Client: The target is a coiled coil domain-containing protein from a Gammaproteobacteria bacterium, possibly just one domain of it: MSDDKTTLEELIEALSRERDELRVQLQLAKQEMRDKWEPLEDKWGSVESRMRSLGDVTSDAGKEVLAASKVLLDEIGDAYKDIWKEIRRS

The starting nanobody is: EVQLVESGGGLVQPGGSLRLSCAASGRTFSLISMAWFRQAPGQEREFVAGINGDGSSTLYADSVRGRFTNSRDNSKNTLYLQMNSLRAEDTAVYYCAALDVIFIILLRRPDKIDYWGQGTLVTVSS

The two are predicted to dock like this:
């Protein structure tokens, strides 16, 4: 495995573009979908905060930050999939 | 439902190149994200490359970055993997995978994939 921080930054960039694309779709969606969206913005804030405080990525503390950030990104991704599929169904 | 059919596998010498294709049917192709996975004997399927619905974003496993190029032609409903500088450890059955969203982030997780192809064998041998 190469640099875990670099890999995480690539996932954050990818997910950020997905966030922007989904936000456009939400303009036409029911309020229920927008309500599901709002808590995910808090999770983004958490990812940004953890990445801003990231120090030595090989340390135990750095590894914990990377792991927690990956969990949050996975949760956001799962939620984006659910929102997208619901918008497409309606 | 999406159906995926891989082609282009074969035997190649180390340092050689192959181009894999995956023909997709059953849905509007630009509305699905696509990935390549591979599986060597006795191992679990591993992510190789992913691409979002319009092809504007790609992700690669560290082991293939710089050597493999993932692309898609939405007018032909086809996903491609250009594999250069092949090594013995690239020997595997390669699977086309699809996720029923345009997003790329979940493509790395085989448990989240909606559709799988049947696979095409790539053998890298001197």
């Amino acid at each position: 495995m190469s640099d875990d921080k670099t890999t995480l930054e690539e996932l954050i960039e990818a997910l950020s573009r997905e966030r922007d694309e989904l936000r456009v779709q939400l303009q036409l969606a029911k309020q229920e979908m927008r309500d599901k969206w709002e808590p995910l913005e808090d999770k983004w804030g958490s990812v940004e905060s953890r990445m801003r405080s990231l120090g030595d990525v090989t340390s135990d503390a750095g590894k914990e930050v990377l792991a927690a950030s990956k969990v949050l990104l996975d949760e956001i991704g799962d939620a984006y999939k659910d929102i997208w599929k619901e918008i497409r169904r309606s | 439902e999406v159906q995926l059919v891989e082609s282009g596998g074969g035997l190649v010498q180390p340092g050689g190149s192959l181009r894999l294709s995956c023909a997709a049917s059953g849905r509007t192709f630009s509305l699905i994200s696509m990935a390549w996975f591979r599986q060597a004997p006795g191992q679990e399927r591993e992510f190789v490359a992913g691409i979002n619905g319009d092809g504007s974003s790609t992700l690669y496993a560290d082991s293939v970055r710089g050597r493999f190029t993932n692309s898609r032609d939405n007018s032909k409903n086809t996903l491609y993997l250009q594999m250069n500088s092949l090594r013995a450890e690239d020997t595997a059955v390669y699977y086309c995978a699809a996720l029923d969203v345009i997003f790329i982030i979940l493509l790395r997780r085989p448990d989240k994939i909606d559709y799988w192809g049947q696979g095409t064998l790539v053998t890298v041998s001197s």

Where is the site?

Consultant: It spans two helical stretches of the target, T7 to Q25 and K70 to R88, mixing charged residues with leucines and aromatics. Nanobody numbering is sequential along the chain. All structures and outcomes here are model predictions, untested by experiment. The starting design has no reliable pose, and each trial is compared with the parent, the best design so far.

Client: Trial 1 makes S57A in CDR2 and V101Y in CDR3, with no earlier contacts to go on. What happens?

Consultant: Computed binding goes up, and this becomes the parent. Y101 lies against the target's Y80, K81 and W84 and hydrogen bonds to the K81 backbone, while A57 only grazes target R17. The tyrosine looks the likelier contributor, but the substitutions are not separated.

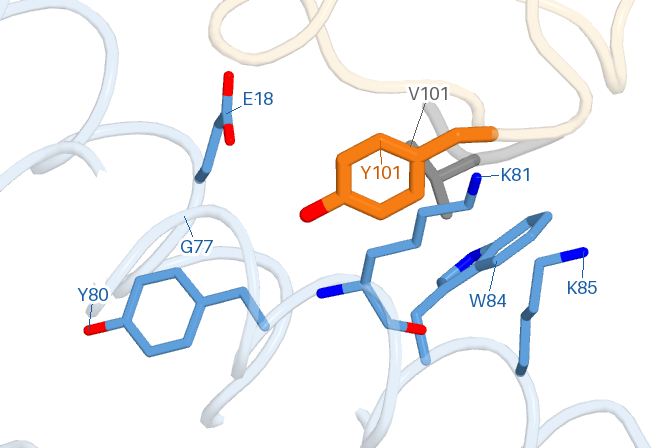
V101Y near target Y80, K81 and W84, with the old side chain gray, the new one orange and target residues blue. In every panel, a dashed line is a polar contact in that particular model; the text follows the consensus of the predictions, so the two can differ.

Client: Trial 2 stays in CDR3 with I102F and I104F. I102 rests on target W84, and the backbone of I104 hydrogen bonds to target E18.

Consultant: The pair is disfavored by the calculation, and the pose becomes uncertain. Two added rings may crowd the loop.

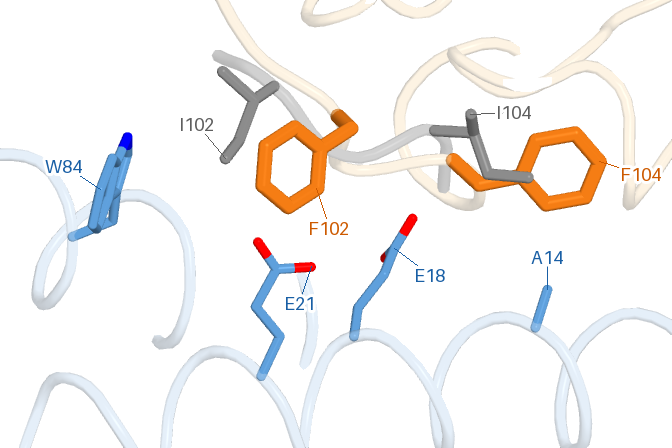
I102F and I104F with target A14, E18, E21 and W84.

Client: Trial 3 combines Y101F and R109Y. Y101 has its contacts with target Y80, K81 and W84, and R109 forms a salt bridge with target D78.

Consultant: This is predicted to be harmful, with no dependable pose. It removes both a hydrogen-bonding hydroxyl and a positive charge, and either could matter.

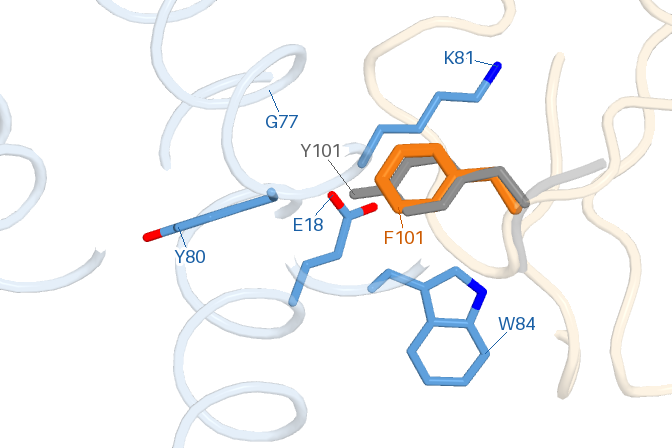
Y101F with target Y80, K81 and W84.

Client: Trial 4 is I104F alone, at the residue whose backbone bonds to target E18.

Consultant: Computed binding goes down and the pose is unresolved, so this substitution could account for trial 2. Phenylalanine can make the same backbone bond, so that contact offers no explanation; the ring may simply fit poorly.

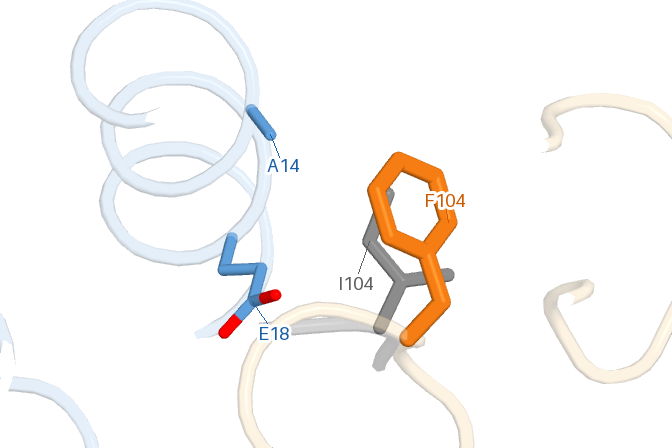
I104F beside target A14 and E18.

Client: What about trial 5, L106K? The leucine sits against target G77, D78 and K81.

Consultant: It is strongly disfavored, and the model cannot place the nanobody reliably. Glycine leaves room on a helix for a nonpolar side chain to nestle. Lysine probably fills it poorly and brings its charge near K81.

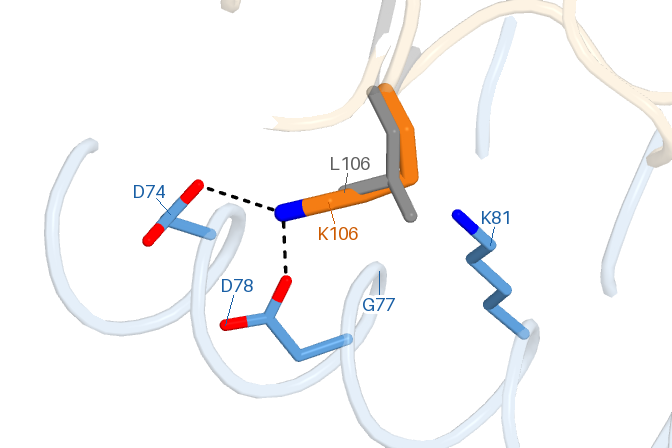
L106K with target D74, G77, D78 and K81.

Client: Trial 6 pairs F103R with K112H. F103 lies along target E18 and E21, and K112 has a salt bridge to target D78.

Consultant: Computed binding drops sharply, leaving no clear pose. Arginine might seem suited to glutamates, but their carbon stems can also support a ring, and mostly neutral histidine would weaken the salt bridge. Either loss could be responsible.

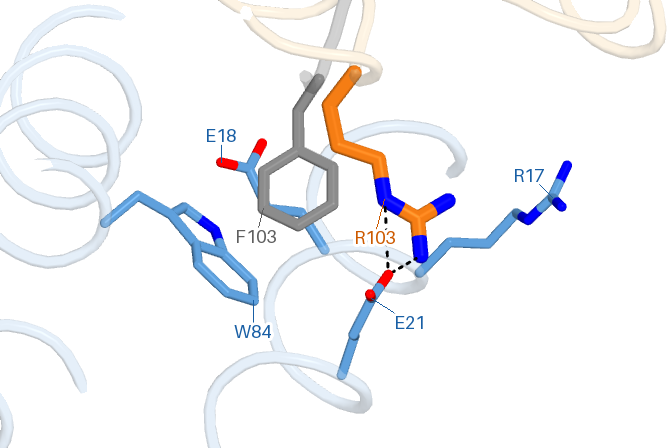
F103R with target R17, E18, E21 and W84.

Client: Trial 7 is Y101P, replacing the ring that meets target Y80, K81 and W84.

Consultant: The calculation disfavors it and gives no settled pose. Proline lacks tyrosine's reach and hydroxyl, and it may also constrain the loop.

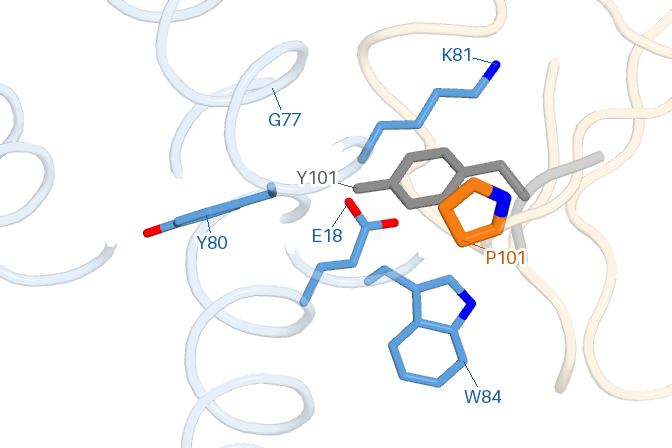
Y101P with target Y80, K81 and W84.

Client: Trial 8 makes Y101G and L106F. Both old residues touch target K81, the tyrosine beside W84 and the leucine beside G77.

Consultant: Together they are predicted to be very harmful, and the pose is unreliable. Glycine removes a large packing surface and phenylalanine may be too bulky, though their effects cannot be told apart.

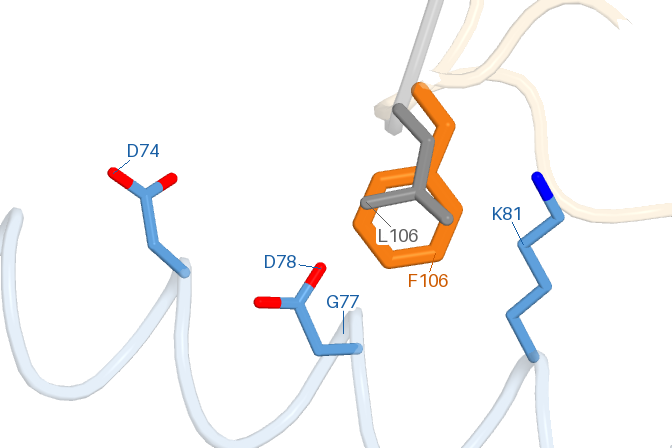
L106F with target D74, G77, D78 and K81.

Client: Trial 9 has Y101N and F103L, changing the rings against target W84 and E21, respectively.

Consultant: Computed binding falls steeply, with no trustworthy placement. Both replacements are smaller, so the loop plausibly loses coverage on both helical stretches.

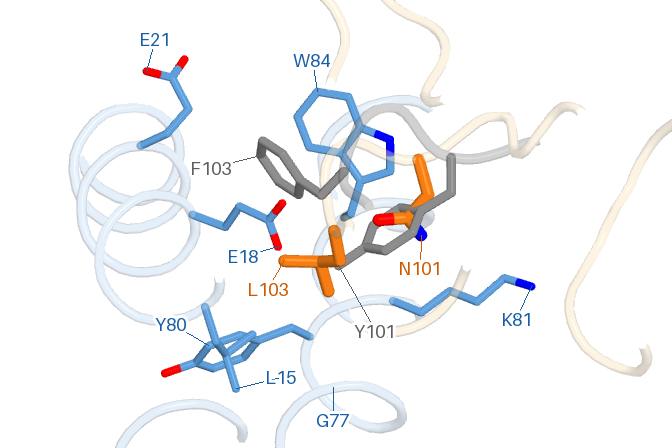
Y101N and F103L with target E18, E21, Y80, K81 and W84.

Client: Trial 10 puts L106R where leucine meets target G77, D78 and K81.

Consultant: Arginine is heavily disfavored and yields no firm pose. As with lysine, nearby D78 apparently cannot compensate for losing compact, nonpolar packing.

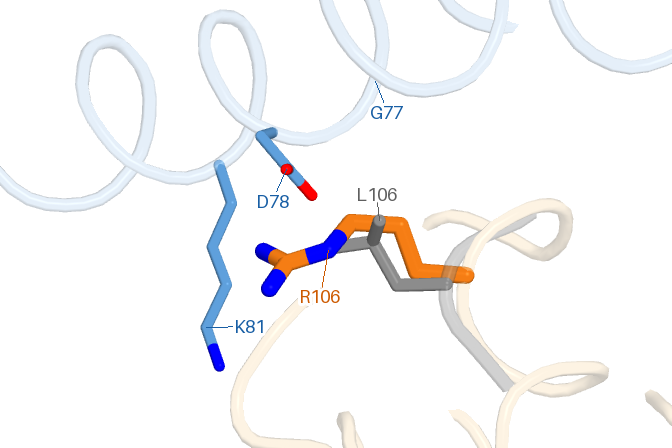
L106R with target G77, D78 and K81.

Client: And trial 11, Y101L, against target Y80, K81 and W84?

Consultant: It is predicted to be very harmful, leaving the pose in doubt. Being hydrophobic seems insufficient here, since leucine has neither the flat ring nor the hydroxyl.

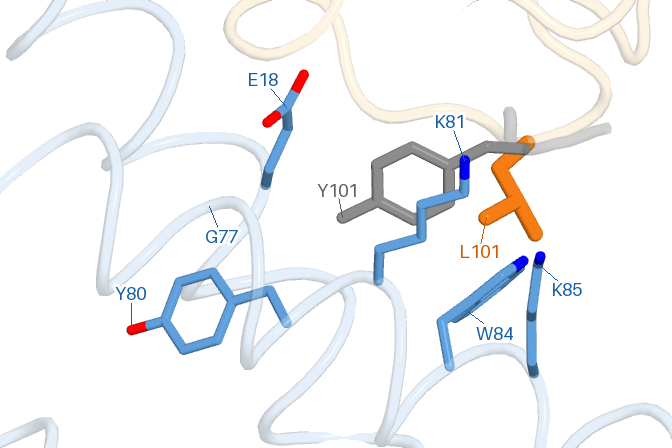
Y101L with target Y80, K81 and W84.

Client: Trial 12 is I105F. The isoleucine touches target L11, L15 and E18, and its backbone hydrogen bonds to E18.

Consultant: Computed binding rises greatly, making this the new parent. F105 keeps the two leucines and the backbone bond, and also reaches target L73, D74 and G77. The ring probably fills a hydrophobic groove between the helices more completely, although binder L106 loses contact with D78.

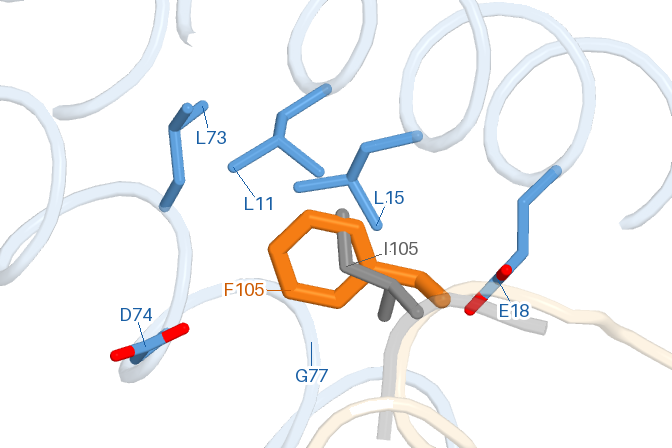
I105F among target L11, L15, E18, L73, D74 and G77.

Client: Trial 13 is Y101A. In this parent, Y101 keeps its contacts with target Y80, K81 and W84 and also hydrogen bonds to E18.

Consultant: The substitution is strongly disfavored, though a pose remains. A101 touches only W84. Binder L99 picks up target K81, and binder F103 trades target E21 for L22 and W84, but these shifts apparently cannot replace the tyrosine.

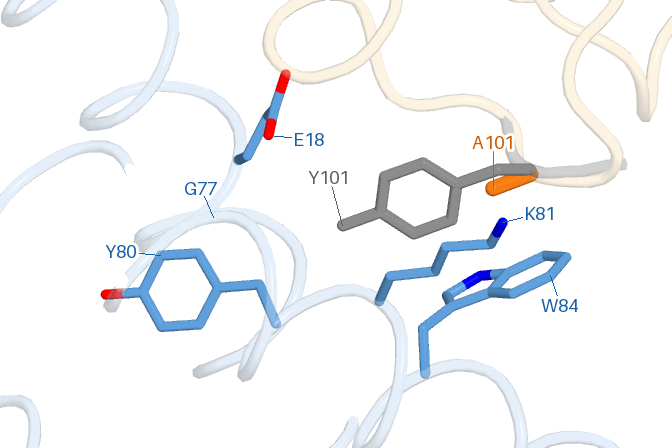
Y101A with target E18, Y80, K81 and W84.

Client: Trial 14 combines I104L and R109M. I104 now rests on target A14, and R109 has its salt bridge to target D78.

Consultant: The pair is predicted to be helpful and is carried forward as the parent. The L104 backbone bonds to target E18, M109 lies against D74, and binder L106 regains D78. The loop may settle better, though neither substitution can take sole credit. The salt bridge from position 109 looks dispensable here.

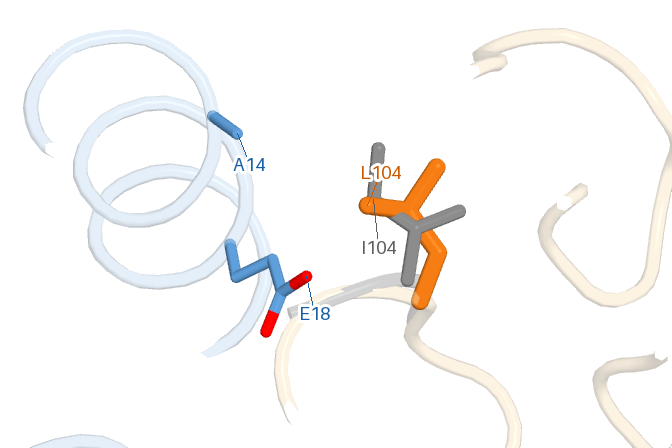
I104L beside target A14 and E18.

Client: Trial 15 is Y101D. The tyrosine still contacts target Y80, K81 and W84, with a hydrogen bond to the K81 backbone.

Consultant: Computed binding goes down a long way, and no pose is convincing. Despite the nearby lysine, aspartate is probably too short and polar to stand in for the ring.

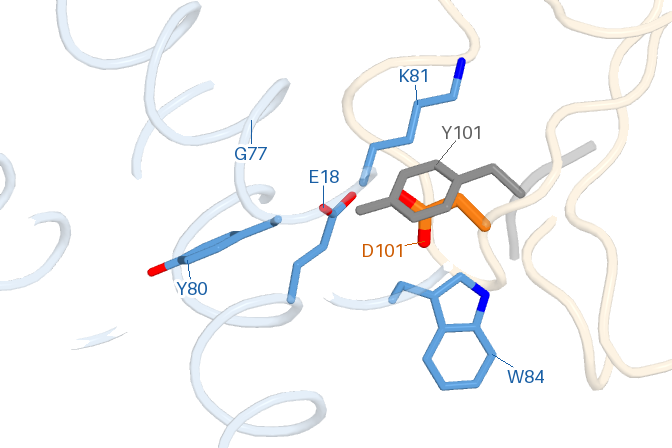
Y101D with target E18, Y80, K81 and W84.

Client: Trial 16 makes D100A and R108S. D100 has a salt bridge and a backbone hydrogen bond to target K85. R108 touches target L11 and pairs with D74, though it sits near the like charge of K70.

Consultant: The calculation strongly disfavors this, and the placement becomes uncertain. Losing the salt bridges and arginine's packing presumably outweighs any relief near K70, but each substitution's share is unknown.

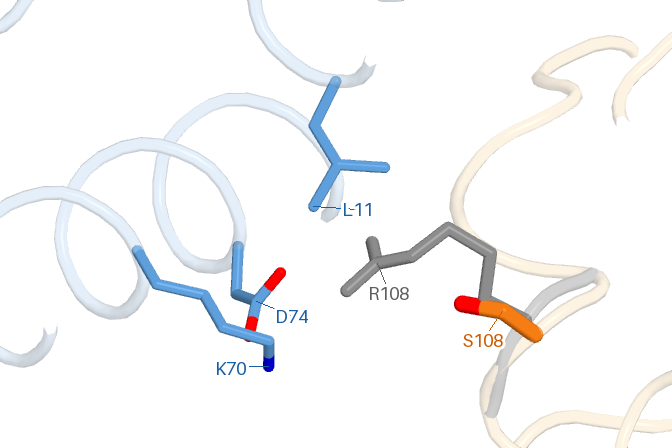
R108S, laid onto the parent's pose, with target L11, K70 and D74.

Client: Trial 17 pairs L99G with F105Y. L99 just brushes target K81. F105 contacts target L11, L15, L73 and G77, with its backbone bonded to E18.

Consultant: It is predicted to be harmful. G99 makes no lasting contact. Y105 keeps the leucines and the E18 bond, loses G77, and hydrogen bonds to the side chain and backbone of D74. Binder Y101 loses Y80 and its bond to K81, while binder F103 trades E21 for Y80 and W84. The added hydroxyl or the flexible glycine may shift the loop, so new hydrogen bonds need not mean a gain.

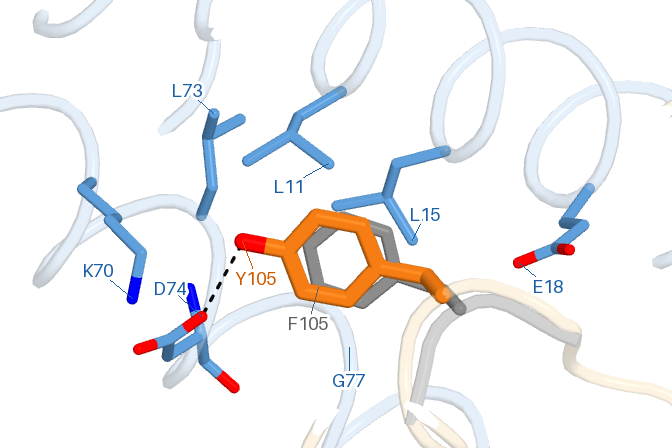
F105Y among target L11, L15, L73, D74 and G77.

Client: Which design is best overall?

Consultant: The one from trial 14, carrying S57A, V101Y, I104L, I105F and R109M. Its predicted binding is far better than the start's, and its interface is modelled with confidence: EVQLVESGGGLVQPGGSLRLSCAASGRTFSLISMAWFRQAPGQEREFVAGINGDGSATLYADSVRGRFTNSRDNSKNTLYLQMNSLRAEDTAVYYCAALDYIFLFLLRMPDKIDYWGQGTLVTVSS

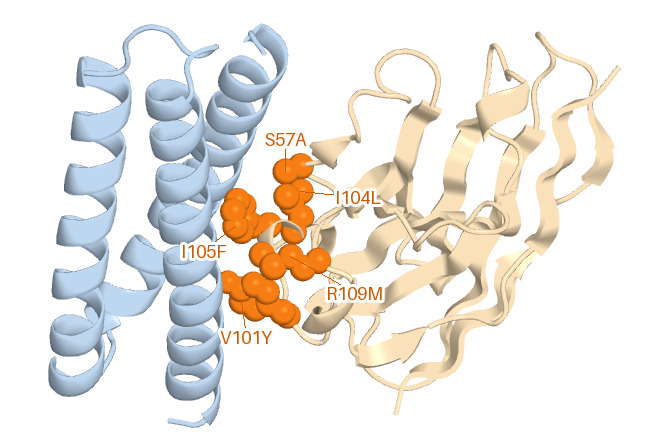
The final complex, with the target pale blue, the binder pale orange and side chains that differ from the start as orange spheres.

Client: So what does this target want from a binder?

Consultant: The predictions favor a largely hydrophobic CDR3 spanning both helices. The clearest preferences are tyrosine at 101, against target Y80, K81 and W84, phenylalanine at 105, among target L11, L15 and L73, and leucine at 106, over target G77. Binder I102 and F103 add packing, and the backbone at 104 and 105 bonds to target E18.

Around that core, the favored design pairs binder D100 with target K85, R108 with D74, K112 with D78 and framework R65 with E10, while framework D62 hydrogen bonds to target T7. None of these is tested alone.

The predictions argue against small or aliphatic residues or aspartate at 101, positive charge at 106, and phenylalanine at 104. Leucine at 104 and methionine at 109 are favored as a pair, and tyrosine at 105 is suspect, though seen only alongside L99G.